Minibinder design against a Saccharibacteria DUF2268 protein

The target was a DUF2268 domain-containing protein from unclassified Candidatus Saccharibacteria, and the sequence used may be one domain of it. Its site consisted of a strand available for backbone pairing and a largely hydrophobic helical surface beside it.

Target sequence: MIISENGAGGYTFTADFFRIIINDKKATDNLISHELCHAARWGGNDEWIKSLFDCLIFEGLACVLEAEFEKDKSEKSLFIKTILECTDDENKKILDLLQDKLYSNKYNYDEIFFNGNDKLPRWAGYSVGYYLVKKYLEKTNKKIEDAVADKYADFKAIVL

Starting minibinder, 64 residues: MKKKIFQMVLDIEGGTLYVFYLFNGKIIKEIVVENFGDSETFLKNVKRIIKETRKIKDFLKKFR

Modelled complex:
Amino acid sequence: MIISENGAGGYTFTADFFRIIINDKKATDNLISHELCHAARWGGNDEWIKSLFDCLIFEGLACVLEAEFEKDKSEKSLFIKTILECTDDENKKILDLLQDKLYSNKYNYDEIFFNGNDKLPRWAGYSVGYYLVKKYLEKTNKKIEDAVADKYADFKAIVL
Amino acid sequence: MKKKIFQMVLDIEGGTLYVFYLFNGKIIKEIVVENFGDSETFLKNVKRIIKETRKIKDFLKKFR
Repeated sequence: MIISENGAGGYTFTADFFRIIINDKKATDNLISHELCHAARWGGNDEWIKSLFDCLIFEGLACVLEAEFEKDKSEKSLFIKTILECTDDENKKILDLLQDKLYSNKYNYDEIFFNGNDKLPRWAGYSVGYYLVKKYLEKTNKKIEDAVADKYADFKAIVL
Repeated sequence: MKKKIFQMVLDIEGGTLYVFYLFNGKIIKEIVVENFGDSETFLKNVKRIIKETRKIKDFLKKFR
């Protein structure tokens, strides 16, 4: 199950549908755009998330869309601000730390995406995902809306 | 005290997005977007949904 950190009610997955519940205080432009990206990918039914890399891309696409909707705002959310302030060098270090887990379906999701640890900052998986998706868009000359449904293998071939 | 709870539900089935806006458990508005995620309309639809959500939240502030 893929869970929004900040107060979506929950995700429900079945063979037939995908449901996200967003409570009042969390129904912000940021969360809505983030979750709509997930819905768009899930609705395509192209691929299930099978590895940490897939999850990084899944969340990274949502973060890029979220940042796109914040680009003209004078005040960024703490989440997006934190992701944008993570430098290329910092993201490369995080990616190096995650290297052995990239193709695994066994990893500490909460630690990588939410809480961090003594070596990983908070939201590290979102920051690296954002970095990888931005790299993909630059190398393919695509806009975010053109890449939302792209295959995980296409991302992997270009950004690793 | 009676709760005044707004929720937004995103259901996606077969490429169709259903957005339900609930107030105290009752659906007060629904948006249906076929072929959600299509690259030509995706950003437009995201903007539309954000805008409609703001309108509903502003309207509901009168009852909170």

All structures and outcomes here were computed rather than measured, so real binding may differ.

In the starting design, the binder's first strand paired with the target: binder F6, M8, L10 and I12 made backbone hydrogen bonds to target D24, I22, I20 and F18, respectively. Binder F36, in a loop, lay against target L36, A39 and A40. The binder's helix laid F42, L43, V46, I49, I50 and T53 across a patch that included target I32, L36, L65 and F69. Binder R54 and R64 formed salt bridges with target D29 and D24. Each mutant was made from the best design so far and compared with it, and its swaps were kept only if it ranked better.

1. F36R, in the loop before the binder's helix, scored below the starting design. The phenylalanine had covered target L36, A39 and A40, whereas arginine hydrogen-bonded to the backbone of target A40 and reached A149. Binder N35 and S39 also gained hydrogen bonds, but these polar contacts apparently could not make up for uncovering a hydrophobic patch.

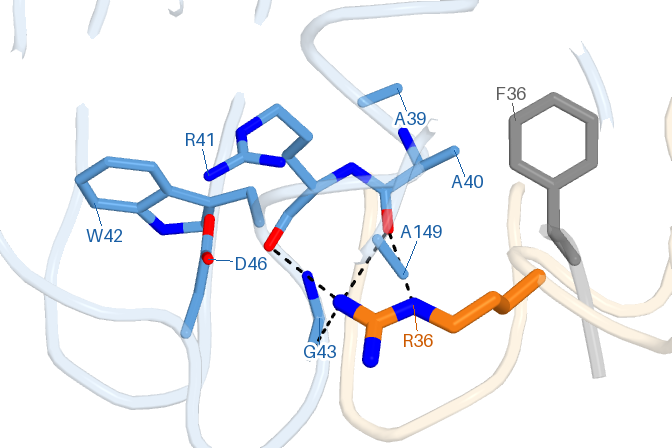
F36R near target A39, A40 and A149, with the old side chain in gray, the new one in orange and target residues in blue. The close-ups each come from a single predicted structure, whose polar contacts are dashed; some don't hold up in repeat predictions, and the text doesn't count them.

2. V9A, in the first strand, was predicted to be tolerated, with no gain. Valine had rested against target R19 and I21, while alanine only grazed target I20. Binder K57 picked up a salt bridge to target D24. The valine's side-chain contacts seemed dispensable.

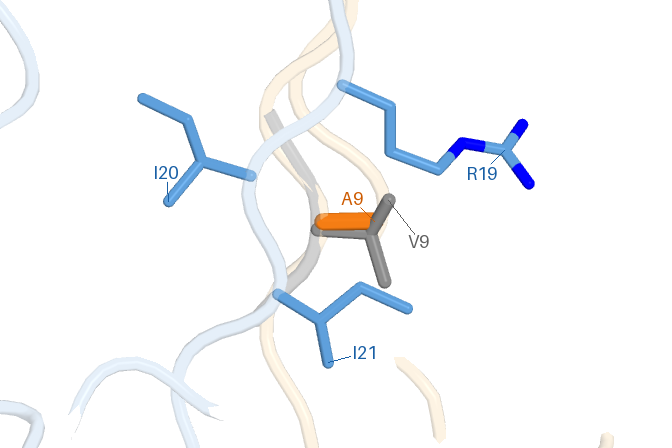
V9A beside target R19, I20 and I21.

3. I12M, at the end of the paired stretch, outperformed the starting design in silico and was carried forward. Methionine kept the backbone bond to target F18 and the contacts with F18, A39 and W42, but no longer reached G43. Binder S39 gained contact with target E145, while binder L10 and D11 lost some packing. A flexible, unbranched side chain may fit better against the aromatic rings, although the contacts alone did not explain the gain.

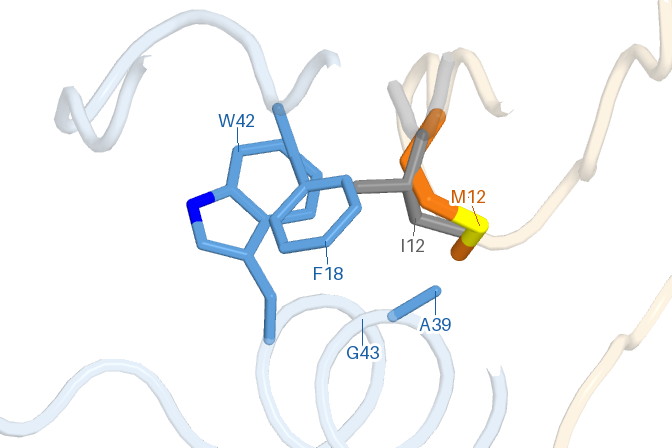
I12M among target F18, A39, W42 and G43.

4. K47R, in the helix, ranked about level with the best design so far, which now carried M12. Lysine had only brushed target F69 in that design, and arginine lay more fully against it. The swap preserved the charge, and the closer contact brought no evident benefit.

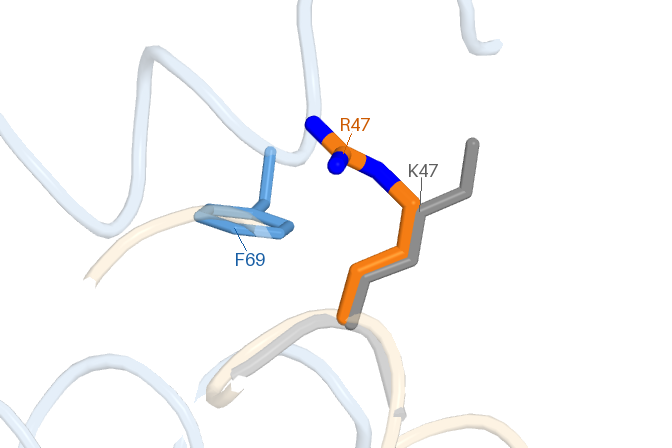
K47R next to target F69.

5. F6V, F36V, R54A and K57G together ranked far worse. The binder shifted and its strand slipped register: position 6 paired with target I22 instead of D24, and binder M8 with target I20 instead of I22. Binder V36 retained only target A40 from its patch. In the helix, the salt bridge to target D29 and the hydrogen bonds to target D24 and A27 disappeared. Trimming several anchors probably allowed the slide, but no single swap could be blamed.

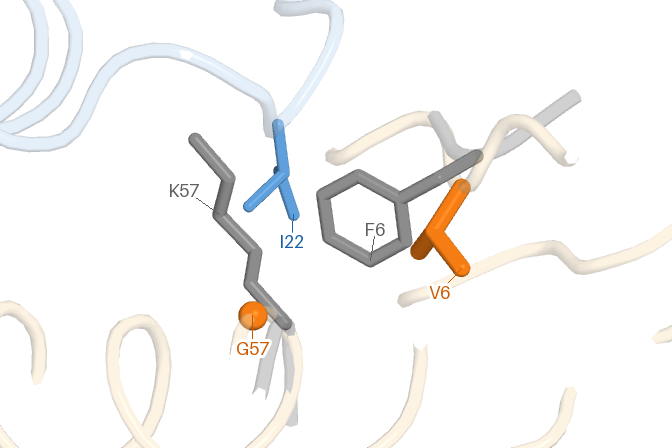
F6V and K57G near target I22, with the old binder laid onto the new pose.

6. F6W, Q7R, S39R and I49R scored far below the best design so far. The binder could not be placed with confidence, so its new contacts were unknown. Previously, binder F6 and Q7 had engaged target D24 and N23, binder S39 had touched target E145 and D146, and binder I49 had met target L36. A charge beside that leucine was one plausible cost.

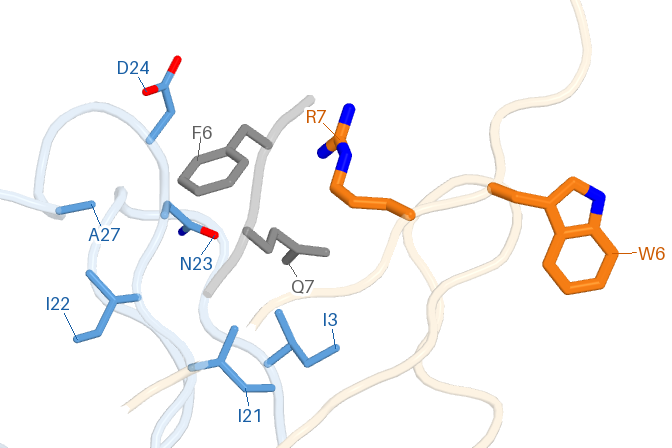
F6W and Q7R near target I21, I22, N23 and D24, with the mutant laid onto the earlier design's pose.

7. With Q7E, V9L, G37F and I50A, predicted binding was far weaker. No reliable arrangement of the complex emerged. Binder I50 had spanned target D29, I32 and F69, a reach that alanine lacks, and phenylalanine at binder position 37 might have crowded the loop near target A40. The strand swaps, facing target R19, I21 and N23, could also have contributed.

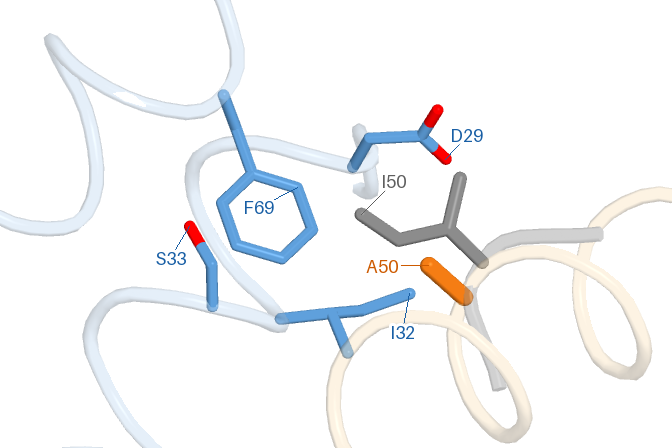
I50A with target D29, I32, S33 and F69.

8. I5K, in the loop before the first strand, left the ranking essentially unchanged. Neither side chain made steady contact with the target, which probably explains why a new charge mattered so little there.

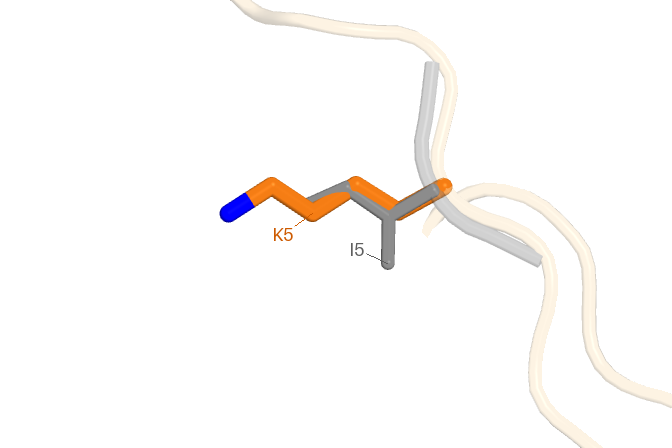
I5K, with no target residue close enough to be drawn.

9. The combination of G14S, L17N, F36V and K47R was predicted to be severely damaging. The model gave no trustworthy placement. Binder G14, L17 and K47 had made only glancing contacts, and K47R alone had been tolerated. Suspicion therefore fell on the other swaps: valine would cover less of target L36, A39 and A40, while replacing a loop glycine or a hydrophobic second-strand residue might disturb the binder's own fold.

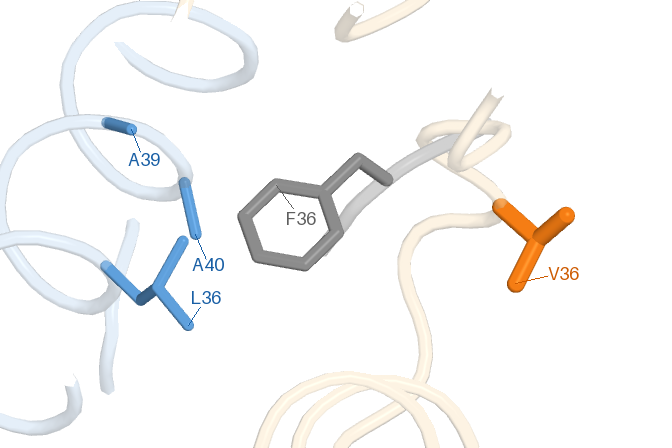
F36V beside target L36, A39 and A40, with the mutant laid onto the earlier design's pose.

10. G37S, in the loop before the helix, scored about the same as the best design so far and was not kept. Glycine had skimmed target A40, whereas serine hydrogen-bonded to the backbone of target A40 and G44. Binder F42 gained contact with target L36, and binder S39 exchanged contact with target E145 for a hydrogen bond to D146. The added bonds were not enough to improve the ranking.

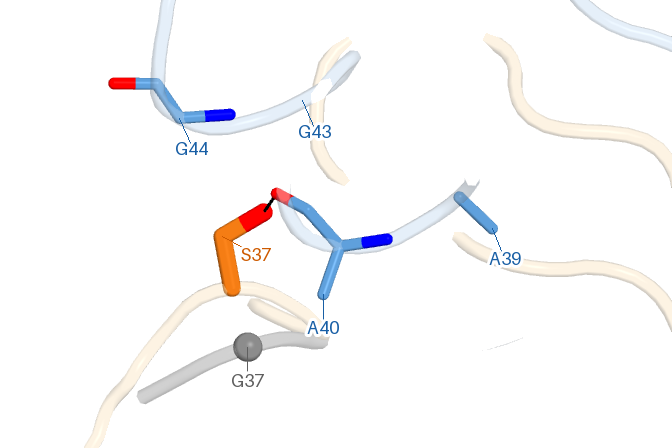
G37S near target A39, A40, G43 and G44.

11. M8D, L10W, G37Q and K47Y underperformed by a wide margin in silico. The binder's position became uncertain. Binder M8 and L10 had formed the middle of the paired strand, with M8 against target I22 and I32, and L10 against target I22, E35 and L36. A charge and a bulky ring probably fitted this mostly nonpolar seam poorly. The other two positions had made only marginal contact, though their swaps could not be cleared.

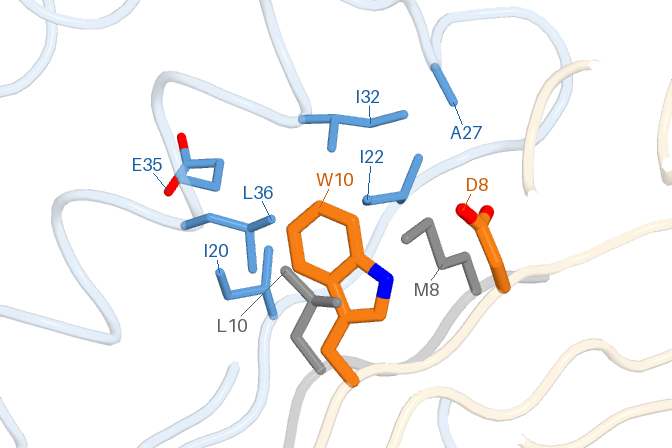
L10W and M8D among target I20, I22, I32, E35 and L36.

12. M12Q ranked worse, and methionine stayed. Glutamine preserved the strand's backbone bond to target F18 and the contacts with F18 and A39, but lost target W42. Since glutamine is similar to methionine in length, the result suggested that this aromatic corner favors a nonpolar side chain.

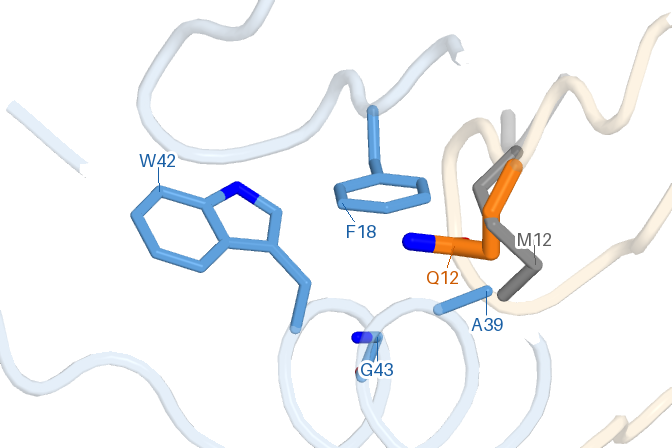
M12Q with target F18, A39, W42 and G43.

13. For F36R, K47R, T53N and R64T, predicted binding was much weaker. No dependable model of the complex was obtained. F36R had already been damaging alone, unlike K47R. In addition, T53N put a more polar helix residue where threonine had met target I32, and R64T removed the charge that had paired with target D24. These losses may have compounded one another.

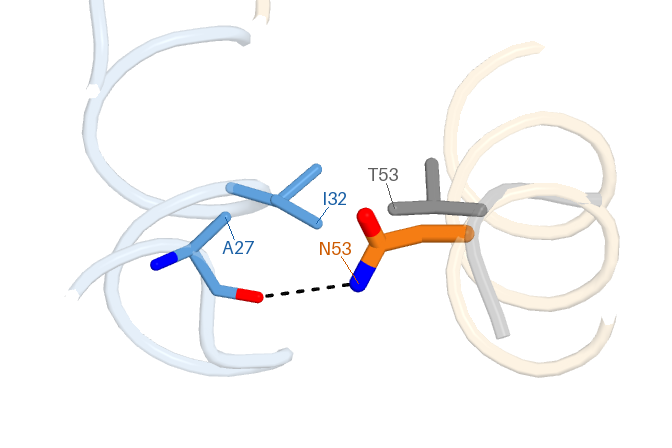
T53N near target A27 and I32.

14. D11L, F36L, G37A and F42L were predicted to be tolerated as a group, without improving the design. Binder L11 replaced the salt bridge to target R19 with packing against F17 and R19. Binder position 36 kept target A39 and A40 but lost target L36, and position 42 kept target A40, E145 and V148 but lost L65. Meanwhile, binder A37 settled against target A40 and binder L17 against target L36. Leucines apparently preserved enough hydrophobic cover, perhaps helped by these added contacts.

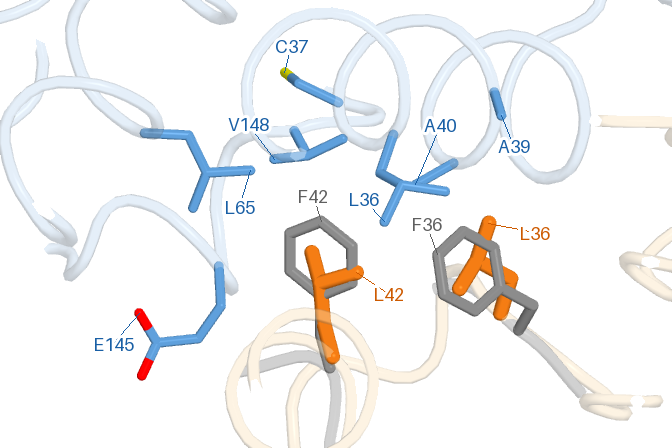
F42L and F36L among target L36, A39, A40, L65, E145 and V148.

15. I50T, in the helix, scored on a par with the best design so far. Threonine held on to target D29 and I32 but lost F69, and binder K57 gained packing against target A27. Binder L43 and V46 also lay against target F69, which may have made the loss affordable.

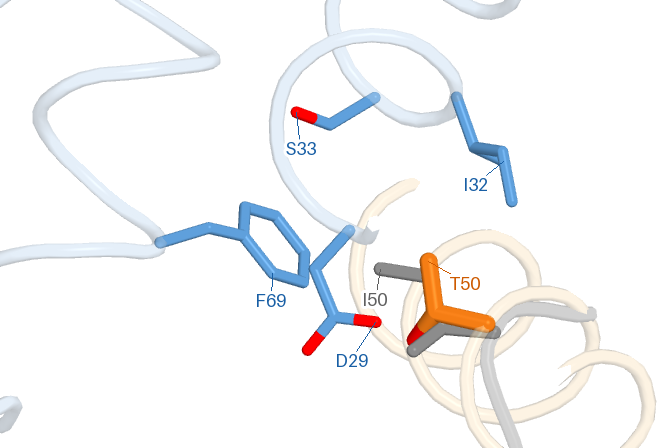
I50T beside target D29, I32, S33 and F69.

16. F6H, L17V, L43Y and I50V ranked much worse. The prediction did not settle on a credible complex. Binder F6 had met target D24, binder L17 had grazed target L36, and binder L43 had sat against target F69 and E145, where tyrosine might be too large. I50V seemed a less likely cause, since the similarly sized threonine had been tolerated, but none of these swaps was tested alone.

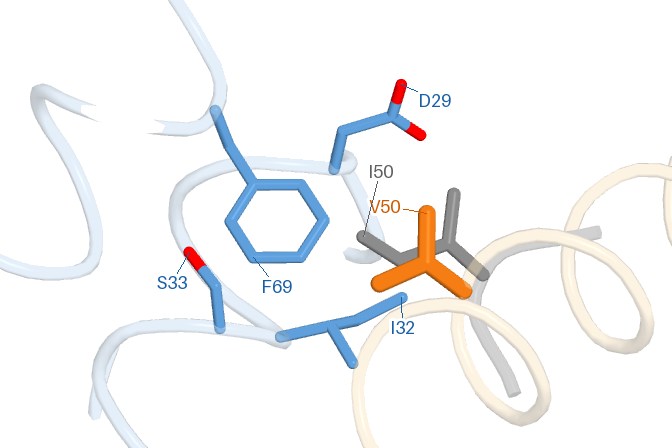
I50V facing target D29, I32, S33 and F69.

17. V33I, G37S, I50L and K62P were predicted to be advantageous, and all four were carried forward. Binder S37 again hydrogen-bonded to the backbone of target A40 and G44, and binder F42 again reached target L36, while binder S39 lost contact with target E145. Binder L50 touched target D29, I32 and F69, as isoleucine had. Position 33 in the third strand and position 62 at the helix end had no steady target contact before or after. Because G37S alone had been neutral, the gain presumably needed at least one other swap, but the contacts did not reveal which.

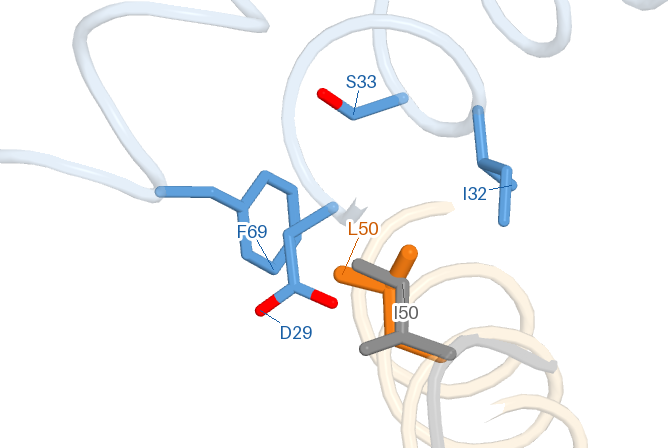
I50L alongside target D29, I32, S33 and F69.

18. M8D, this time alone, scored far below the new best design so far. Methionine had paired with the backbone of target I22 and leaned on target I32, whereas aspartate made no lasting contact. The binder moved: its F6 and Q7 lost their bonds to target D24 and N23, and its Y18 paired with target D16. The cost of burying a carboxylate probably disrupted the original pairing, and may also have contributed to the outcome of mutant 11.

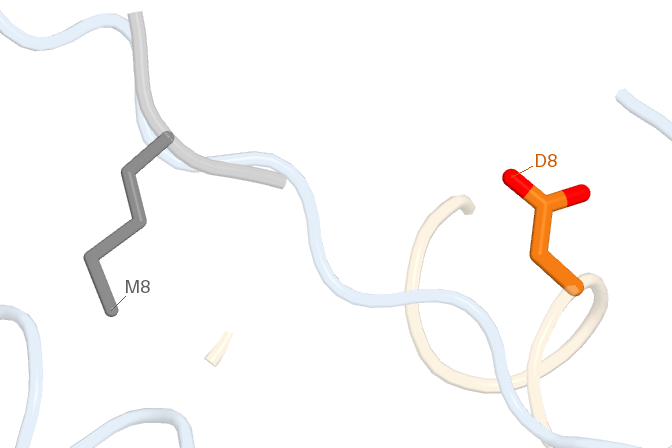
M8D with the old binder laid onto the new pose and no target residue close enough to be drawn.

19. D11Y, in the first strand, ranked neither better nor worse and was not kept. Tyrosine gave up the salt bridge to target R19 and instead lay against F17 and R19, while binder L10 regained packing with target I20. As with leucine in mutant 14, packing seemed an adequate substitute for charge pairing here.

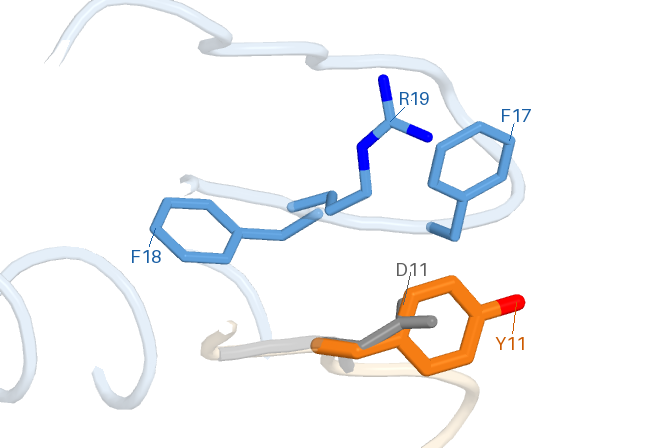
D11Y next to target F17, F18 and R19.

The best design overall was mutant 17, which carried I12M, V33I, G37S, I50L and K62P. It ranked far better than the starting design, and its interface was predicted with confidence.

Final sequence: MKKKIFQMVLDMEGGTLYVFYLFNGKIIKEIVIENFSDSETFLKNVKRILKETRKIKDFLKPFR

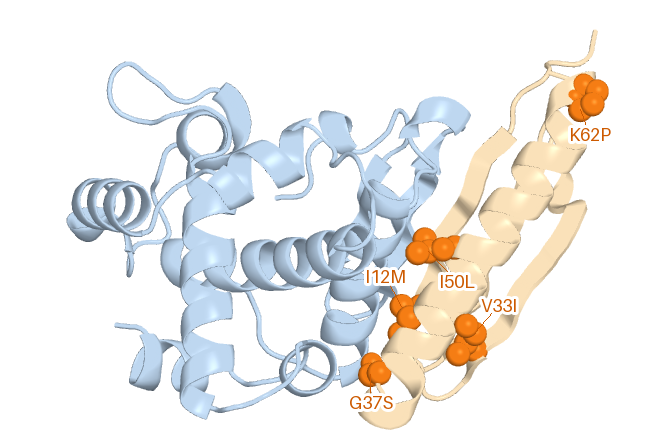
The whole final complex, with the target in pale blue, the binder in pale orange and the side chains that differ from the start as orange spheres.

For this target, the predictions favored a binder strand paired through positions 6, 8, 10 and 12 with target D24, I22, I20 and F18. Nonpolar side chains suited the seam, with binder M8 against target I32 and binder L10 against target I22 and L36. At binder position 12, beside target F18 and W42, methionine ranked above both isoleucine and glutamine. Positions 9 and 11, on the strand's other face, were more permissive.

The favored designs also kept hydrophobic cover over target I32, L36, A39, A40 and F69. Binder positions 36 and 42 supplied part of it with phenylalanine, although leucines were tolerated in one combination. Position 50 ended as leucine and had also tolerated threonine. Around this core, binder S37 and K57 bonded to the target backbone, and binder R54, K57 and R64 paired with target D29 or D24, though none of these polar contacts was shown to help by itself.

The clearest things to avoid were aspartate at binder position 8, arginine at 36 and glutamine at 12. Combinations that changed the size or polarity of several interface residues usually fared badly as well. Overall, the predictions favored preserving the strand register and nonpolar cover over adding hydrogen bonds at their expense.